Editing a minibinder against an archaeal Mut7-C domain

A binder for this site has to suit a chemically mixed surface, where aromatic rings, prolines and aliphatic side chains lie among charged groups. Covering the greasy parts can favor binding, but any polar group buried along the way needs a partner to replace the water it loses.

The target was a Mut7-C RNAse domain-containing protein from a Candidatus Bathyarchaeota archaeon, possibly one domain of the full protein: MVRRFLLDGMLGALSRWLRILGFDTLYYVDKDDEELILEAKATGRVLVTRDVELHKRATKHGLKSFLIDSDDTMEQLNEITTKLELNLEPKNTKCPKCNGELRPIEKELVRGFVPPESYEVFNEFWKCEACGAVYWKGSHWDKIQETLNLIDSS

The starting design was a 69-residue minibinder: MSKYEYYKSLSEEERAEFILEQAEEYGTMAFDYDLFFRNAENPVKAFKEFFEDSPEFKSLYKFVLEKLQ

Co-folded model of the target and the binder:
């Protein structure tokens, strides 16, 4: 079953990592506890928070809720991926910026939207349907893989 | 003040952060670089090392800088 997440305002960096892993992840900076609970109930998402009281309230309402213990993003990612048995393979399916869907786009269509040096070197590009952001698998992709490998080996 | 003039008024550390923020408009490596900064003991050092080691990051930096002008 594909997991979908709802993160509170303390977990912005974690939300980007979950999107990089291909998970549909909503993140809100300014929703209060009641709004988050209502959203989690309406959408069936796993609520992810560091707030013990929010977690208890969500659990009391019968909602799926995951409590994060650490304030370090990599430890947070390790906690949730290990306990929920999530795949650690990075994907180009969800936009890290906005959670929109990424789709392959013809190379010729991204000319001018990508630095020329990257355009000349790479042939595979993805574009977010929602915000229009363009992505490719450059050296940053290798660093993402290295980071995830460290978590996987621990 | 134009975005380029603002950029020129910033310190070296502030310039790096500003360029990464501006790069978000292009949906590029900027989000991934932000993750590396958050994990670094010394963000300025990490930025310089990443800049020197990554031709793609250099290209992004120059591309964004040209768009500011």
């Amino acid at each position: 079953m594909v997991r979908r997440f709802l993160l509170d305002g303390m977990l912005g960096a974690l939300s980007r990592w979950l999107r990089i892993l291909g998970f549909d992840t909503l993140y809100y900076v300014d929703k209060d506890d009641e709004e988050l609970i209502l959203e989690a109930k309406a959408t069936g998402r796993v609520l992810v928070t560091r707030d013990v009281e929010l977690h208890k309230r969500a659990t009391k309402h019968g909602l799926k809720s995951f409590l994060i213990d650490s304030d370090d993003t990599m430890e947070q990612l390790n906690e949730i991926t290990t306990k929920l048995e999530l795949n650690l393979e990075p994907k180009n399916t969800k936009c890290p910026k906005c959670n929109g869907e990424l789709r392959p786009i013809e190379k010729e269509l991204v000319r001018g939207f990508v630095p020329p040096e990257s355009y000349e070197v790479f042939n595979e590009f993805w574009k977010c349907e929602a915000c229009g952001a363009v992505y490719w698998k450059g050296s940053h992709w290798d660093k993402i893989q290295e980071t995830l490998n460290l978590i996987d080996s621990s | 003040m134009s975005k380029y003039e603002y950029y020129k008024s910033l310190s070296e550390e502030e310039r790096a952060e500003f360029i990464l923020e501006q790069a978000e408009e292009y949906g590029t490596m900027a989000f991934d670089y932000d993750l590396f900064f958050r994990n670094a003991e010394n963000p300025v050092k990490a930025f310089k090392e990443f800049f020197e080691d990554s031709p793609e990051f250099k290209s992004l930096y120059k591309f964004v800088l040209e768009k500011l002008q």

Nothing here was measured in an experiment; all structures and binding effects were computed. In each round, a script edited the best design so far, called the baseline. Edited residues always belong to the binder.

Round 1. The edits were F50→Y in helix 4 and S54→D in a loop. Neither old residue had assignable contacts, because the starting design could not be placed reliably on the target. The variant was predicted to bind more tightly and became the baseline. Y50 lay against the target's K143, and D54 hydrogen-bonded to the target's S139. Added polar groups may have suited this polar edge, though the two edits could not be credited separately.

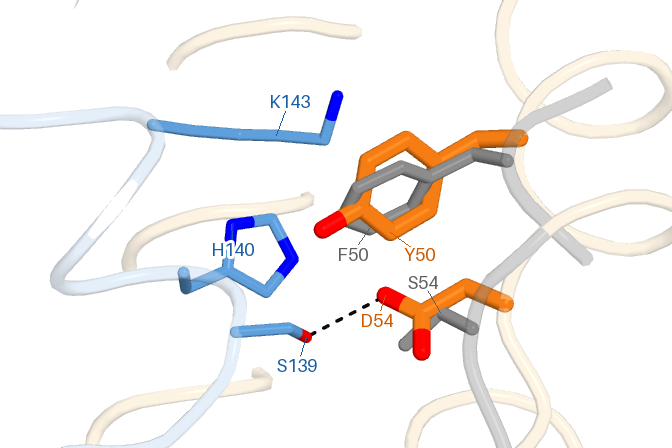
F50→Y and S54→D near S139, H140 and K143, with old side chains in gray, new ones in orange and target residues in blue. Here and below, any dashes link polar atoms that lie close in one sampled model; the text counts only contacts that most of the models share.

Round 2. D32→M, F63→R and K67→E came next. D32 grazed the target's H140, F63 rested on target residues F113, V114, P115 and P116, and K67 hydrogen-bonded to the target's G112 backbone. Predicted binding was much weaker, with no dependable pose, and the baseline stayed. Arginine probably made a poor cover for that nonpolar loop, while glutamate could not donate lysine's hydrogen bond.

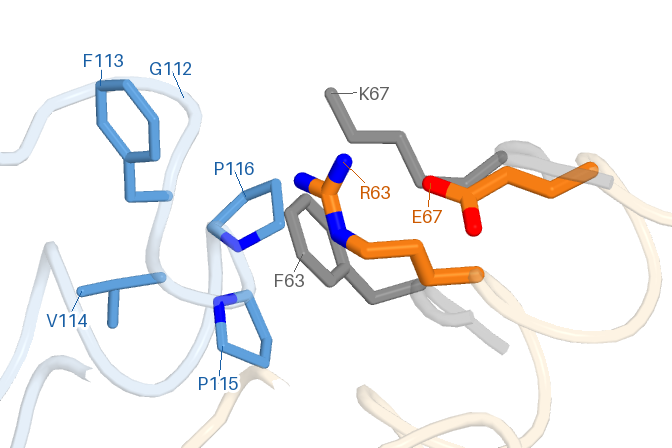
F63→R and K67→E beside target residues G112 to P116.

Round 3. Y26→D, D32→M and D34→T replaced residues that only brushed the target's F113, H140 and R16, respectively. Predicted binding was essentially unchanged, and the edits were not kept. M32 reached the target's I20, P96 and H140, while D26 and T34 made no lasting contact. Elsewhere, binder F31 met target K97, but binder E56 lost its hydrogen bond to target W136. Gains and losses may have cancelled. D32→M alone seemed unlikely to explain round 2.

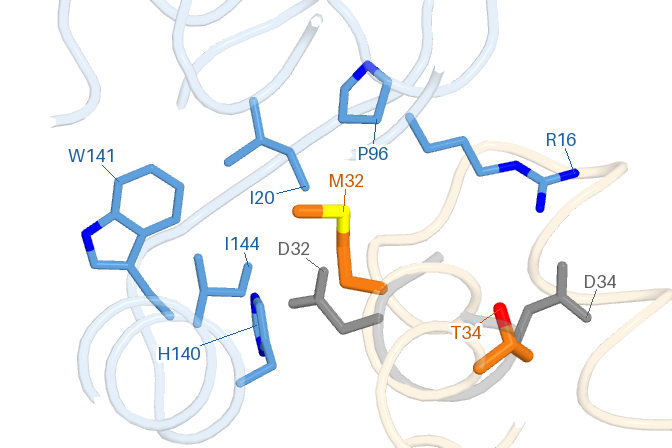
D32→M and D34→T with target R16, I20, P96 and H140.

Round 4. This round combined Y26→V, N39→P and E56→R. Y26 and N39 lightly touched the target's F113 and A13. E56 lay against target F122 and G138 and hydrogen-bonded to W136 and S139, including the S139 backbone. The variant was predicted to bind far more weakly, had no reliable placement and was dropped. Arginine could not accept hydrogen bonds as glutamate did, and proline may also have disrupted helix 3.

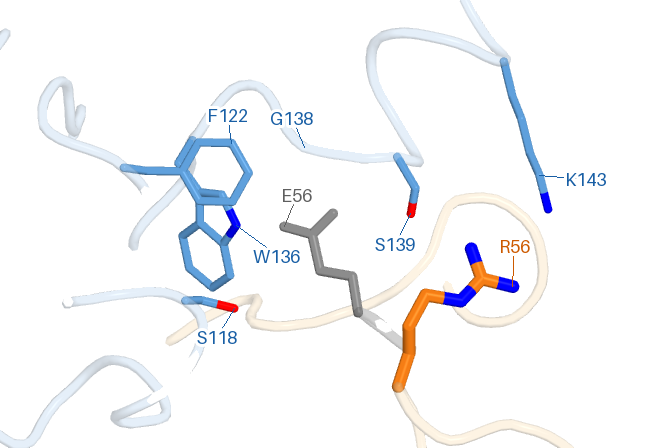
E56→R among target F122, W136, G138 and S139.

Round 5. The edits were E25→L, F31→H and L35→E. E25 skimmed the target's K97, F31 had no persistent contact, and L35 sat on the target's W17 and I20. Much weaker binding was predicted, without a settled pose, so the baseline held. The likeliest cost was a carboxylate pressed onto a hydrophobic patch that leucine had covered.

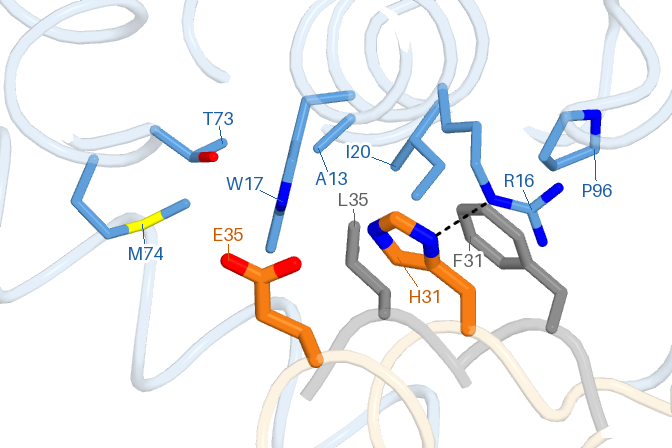
L35→E and F31→H near target W17, I20 and P96.

Round 6. D54→L, E56→H and L60→V were tried together. D54 and E56 both hydrogen-bonded to the target's S139, E56 also bonded to target W136, and L60 leaned on target P115. This design was predicted to bind much more weakly and was discarded. Its position on the target was uncertain. Removing both carboxylates plausibly undid the polar network around S139, and valine offered less reach than leucine.

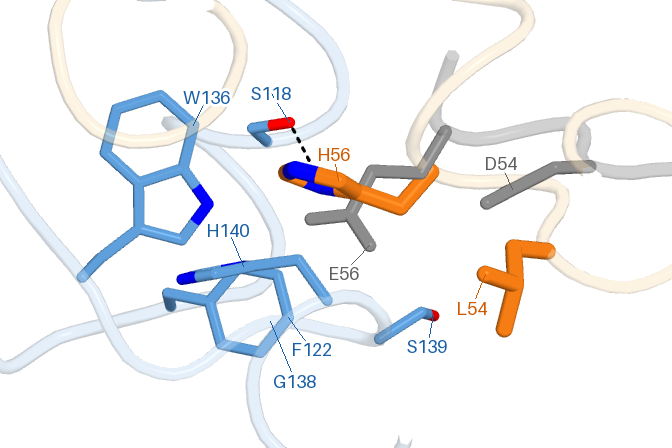
E56→H and D54→L around target W136, G138 and S139.

Round 7. E24→D shortened a side chain that formed a salt bridge with the target's R16, and D32→Y enlarged one that grazed target H140. The prediction was for about equal binding, leaving the baseline in place. D24 paired with target K97 instead, and Y32 lay on H140 and hydrogen-bonded to S139. Binder M29, however, lost its packing against target W136. Contacts seemed to have been traded without net benefit.

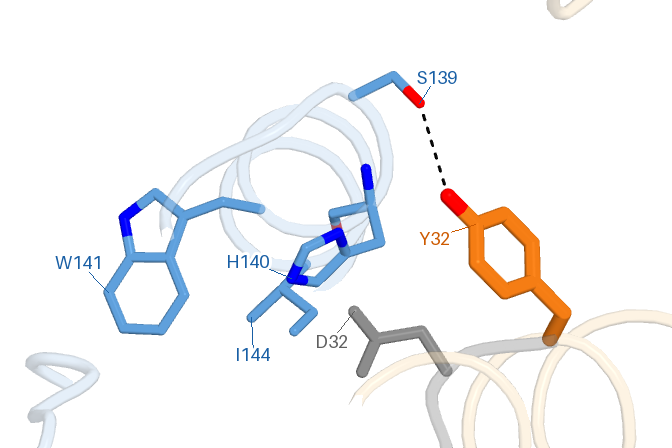
D32→Y beside target S139, H140 and W141.

Round 8. M29→Q, F36→Y and F63→A altered three hydrophobic side chains. On the target, M29 touched W136 and H140, F36 touched W17, H140 and K143, and F63 covered F113 to P116. Binding was predicted to be far weaker, no clear pose emerged, and the edits were dropped. Alanine removed a ring while the other edits added polar groups, so any of them could have spoiled the packing.

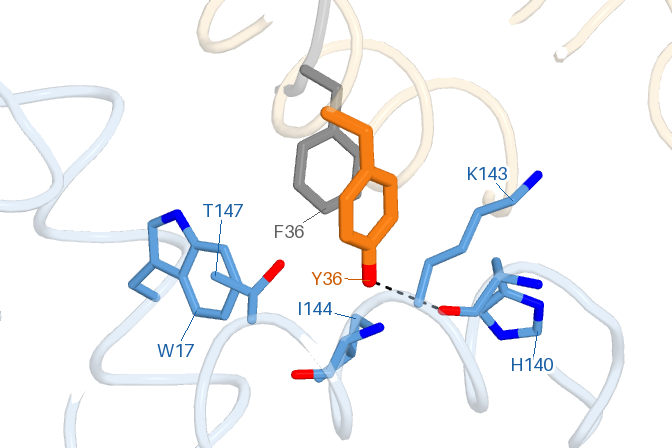
F36→Y among target W17, H140 and K143.

Round 9. The pair was E24→V and Y26→W. E24 held its salt bridge to target R16, and Y26 just reached target F113. The variant was predicted to bind more weakly and was set aside. V24 lay against target K97 and hydrogen-bonded to it through the backbone, W26 found no steady partner, and binder M29 left target W136. Losing the charge at 24 may have mattered, since aspartate had been tolerated there.

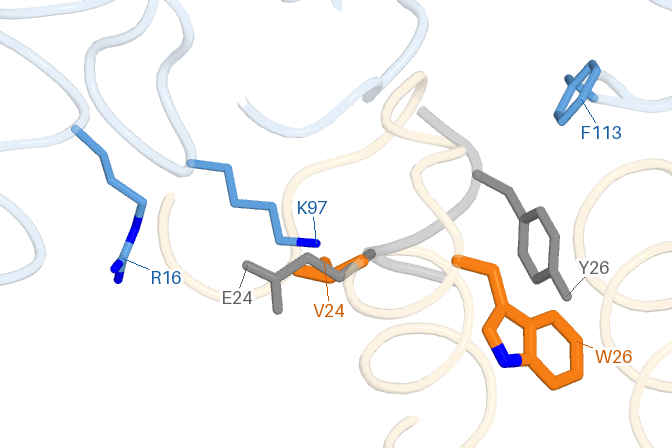
E24→V and Y26→W with target R16, K97 and F113.

Round 10. T28→Y accompanied D54→L and E56→H. T28 formed a backbone-to-backbone hydrogen bond with the target's V134, while D54 and E56 shared target S139. Predicted binding fell sharply, the pose became unreliable, and the baseline remained. The edits shared with round 6 again pointed to the acidic pair, though a bulky tyrosine could also have crowded the binder's strand.

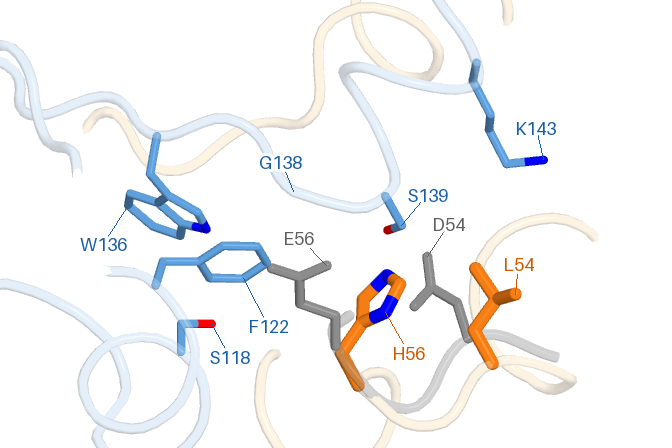
E56→H and D54→L near target W136, G138 and S139, with the two designs superimposed.

Round 11. The script made E25→R, Y33→K and F63→L. E25 brushed target K97, Y33 had no regular contact, and F63 lay across target F113 to P116. The result was predicted to bind far more weakly, lacked a trustworthy pose and was not retained. Leucine may have been unable to match a flat ring against the prolines, but the added positive charges, one near K97, were also suspects.

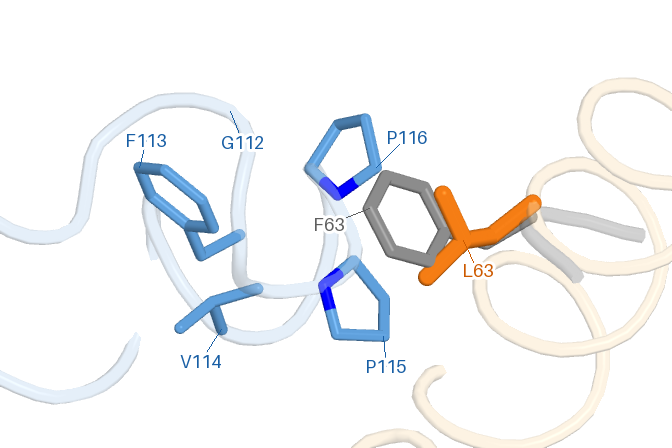
F63→L against target F113, V114, P115 and P116.

Round 12. F31→M, L35→W and F63→D were combined. F31 made no steady contact, L35 covered target W17 and I20, and F63 covered the target's F113 to P116 stretch. A large loss of binding was predicted, with no credible placement, and the baseline stood. Tryptophan may have been too large for leucine's space, and aspartate was poorly matched to a nonpolar loop.

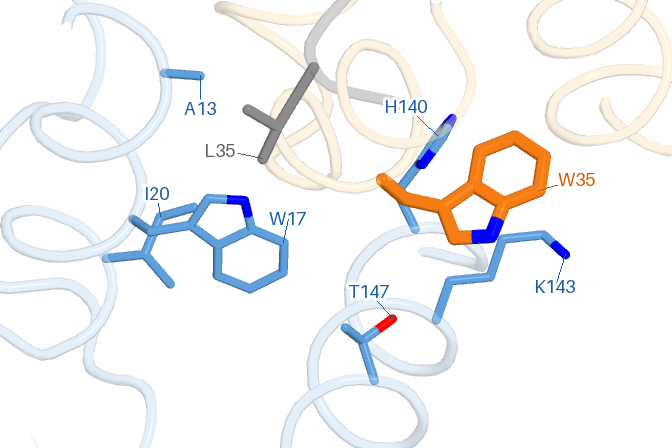
L35→W near target W17 and I20, with the two designs superimposed.

Round 13. The edits were M29→I, D32→S and F63→V. M29 rested on target W136 and H140, D32 grazed H140, and F63 packed along target F113 to P116. The variant was predicted to bind much more weakly, could not be positioned reliably and was dropped. Every replacement of F63 had now accompanied a large loss, suggesting that its ring mattered, although it was never edited alone.

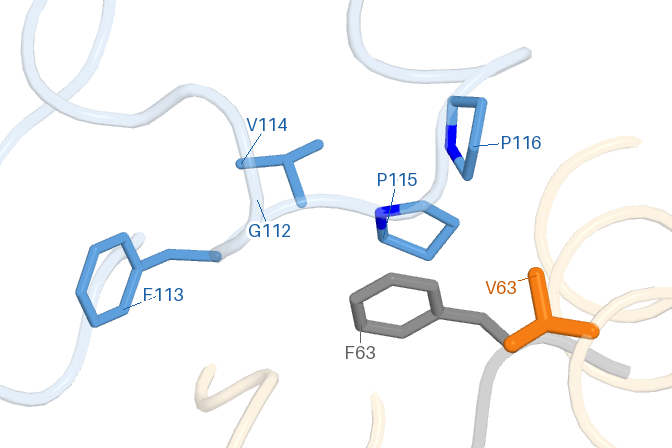
F63→V beside target residues G112 to P116.

Round 14. E24→D and D32→E preserved both charges while changing their reach. E24 paired with target R16, and D32 lightly touched target H140. Binding was predicted to be about the same, so the baseline was retained. D24 again paired with target K97 and E32 lay on H140, while binder E56 lost its bond to target W136. In this pose, position 32 appeared tolerant of quite different side chains.

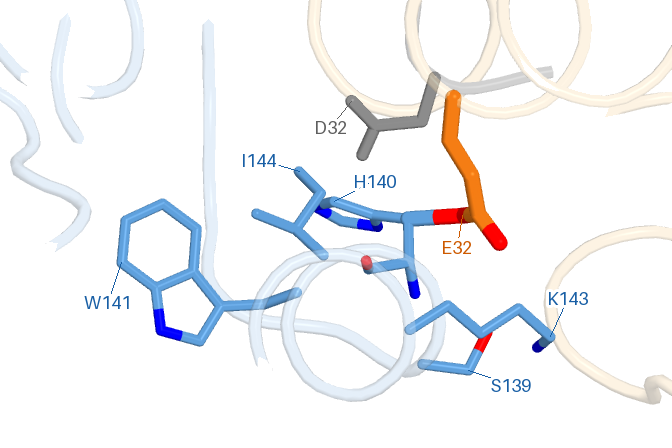
D32→E near target S139, H140 and W141.

Round 15. E24→D was joined by T28→V and Y61→F. E24 paired with target R16, T28 bonded through its backbone to target V134, and Y61 had no consistent contact. The design was predicted to bind much more tightly and became the baseline. The pose shifted: V28 packed against target V114 and W136, and D24 paired with R16. The backbones of binder D24 and E25 bonded to target K97. Binder M29 exchanged its packing on W136 for a backbone hydrogen bond, and binder A30 settled against that tryptophan.

Valine resembles threonine in shape but lacks its hydroxyl, which plausibly helped seat the strand on this nonpolar surface. E24→D had brought no gain in earlier combinations. F61 still made no steady target contact, but an indirect contribution could not be excluded.

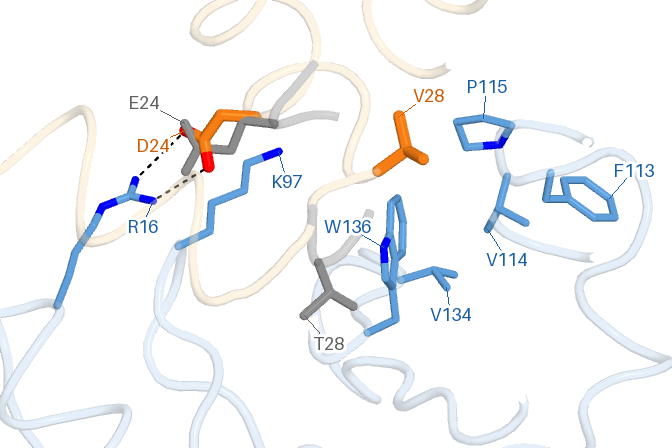
T28→V and E24→D with target R16, K97, V114, V134 and W136, with the two designs superimposed.

Round 16. M29→F and L35→S followed. M29 paired its backbone with target V134 and W136 and lay against Y135, while L35 nestled among target R16, W17, I20 and I144. Far weaker binding was predicted, with no secure pose, and neither edit was kept. Serine probably left the hydrophobic patch uncovered, and phenylalanine may have crowded the paired strands.

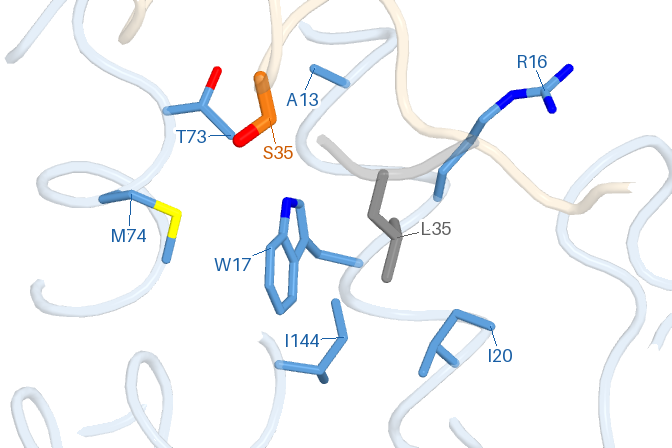
L35→S among target R16, W17, I20 and I144, with the two designs superimposed.

Round 17. A30→L and N39→M enlarged residues that touched the target's W136 and T73, respectively. The variant was predicted to bind much more weakly, its placement was uncertain, and the baseline stayed. Leucine may not have fitted where alanine approached W136, although the contacts did not reveal which edit was responsible.

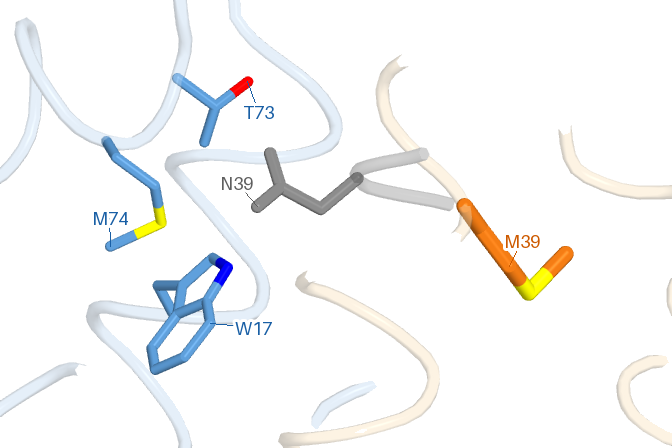
N39→M near target W17, T73 and M74, with the two designs superimposed.

Round 18. The edits were D34→S and Y50→F. D34 packed against target R16 and formed a salt bridge with it, and Y50 rested on target H140. This design was predicted to bind more weakly and was not adopted. S34 hydrogen-bonded to R16, F50 lay against target K143, and binder D32 lost its bond to the target's W141 backbone. A neutral serine was probably a poorer partner for arginine in this pose, though the missing tyrosine hydroxyl may also have counted.

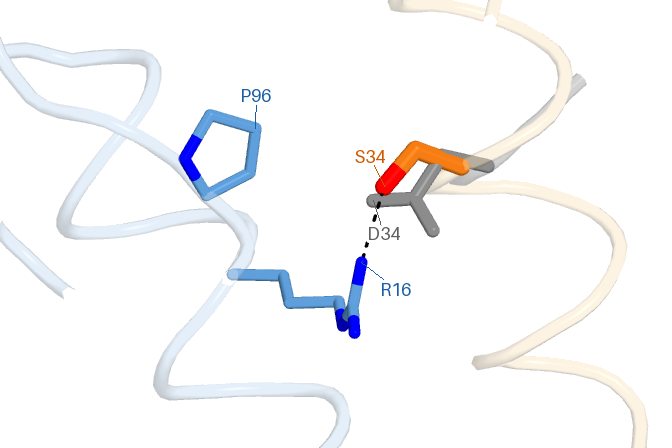
D34→S beside target R16 and P96.

The best design came from round 15 and carried E24→D, T28→V, F50→Y, S54→D and Y61→F. It had a confidently modelled interface and was predicted to bind far more tightly than the start.

Its sequence was: MSKYEYYKSLSEEERAEFILEQADEYGVMAFDYDLFFRNAENPVKAFKEYFEDDPEFKSLFKFVLEKLQ

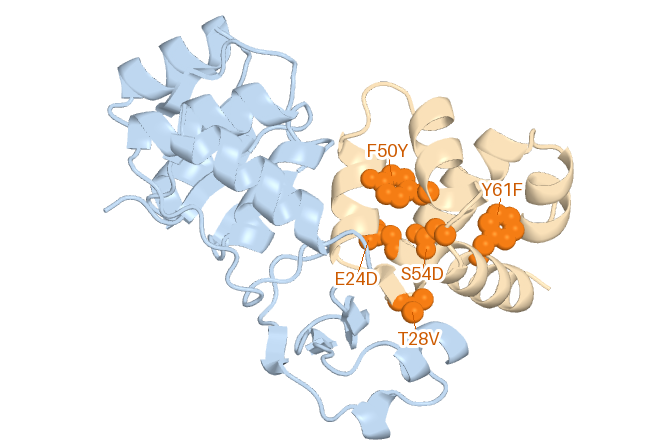
The final complex, with the target in pale blue, the binder in pale orange and side chains that differ from the start as orange spheres.

The predictions favored a binder strand that paired with the target's V134 and W136 backbone through G27, M29 and F31, with compact nonpolar side chains at 28 and 30. Hydrophobic packing surrounded it. Binder F31 sat in a pocket including target I20, P96, Y135 and W141, L35 covered W17 and I20, and F36 met K143 and I144. Binder L60 lay on target P115, and the ring of F63 spanned F113 to P116.

At the polar sites, the predictions favored acidic binder residues: D24 and D34 by target R16, D32 by the backbone around H140, D54 by H140 itself, and E56 by W136 and S139. Since edits always came in groups, these preferences remained inferences. They argued against replacing the ring at 63, putting a polar or much larger residue at 35, crowding position 30, or removing the acids at 54 and 56.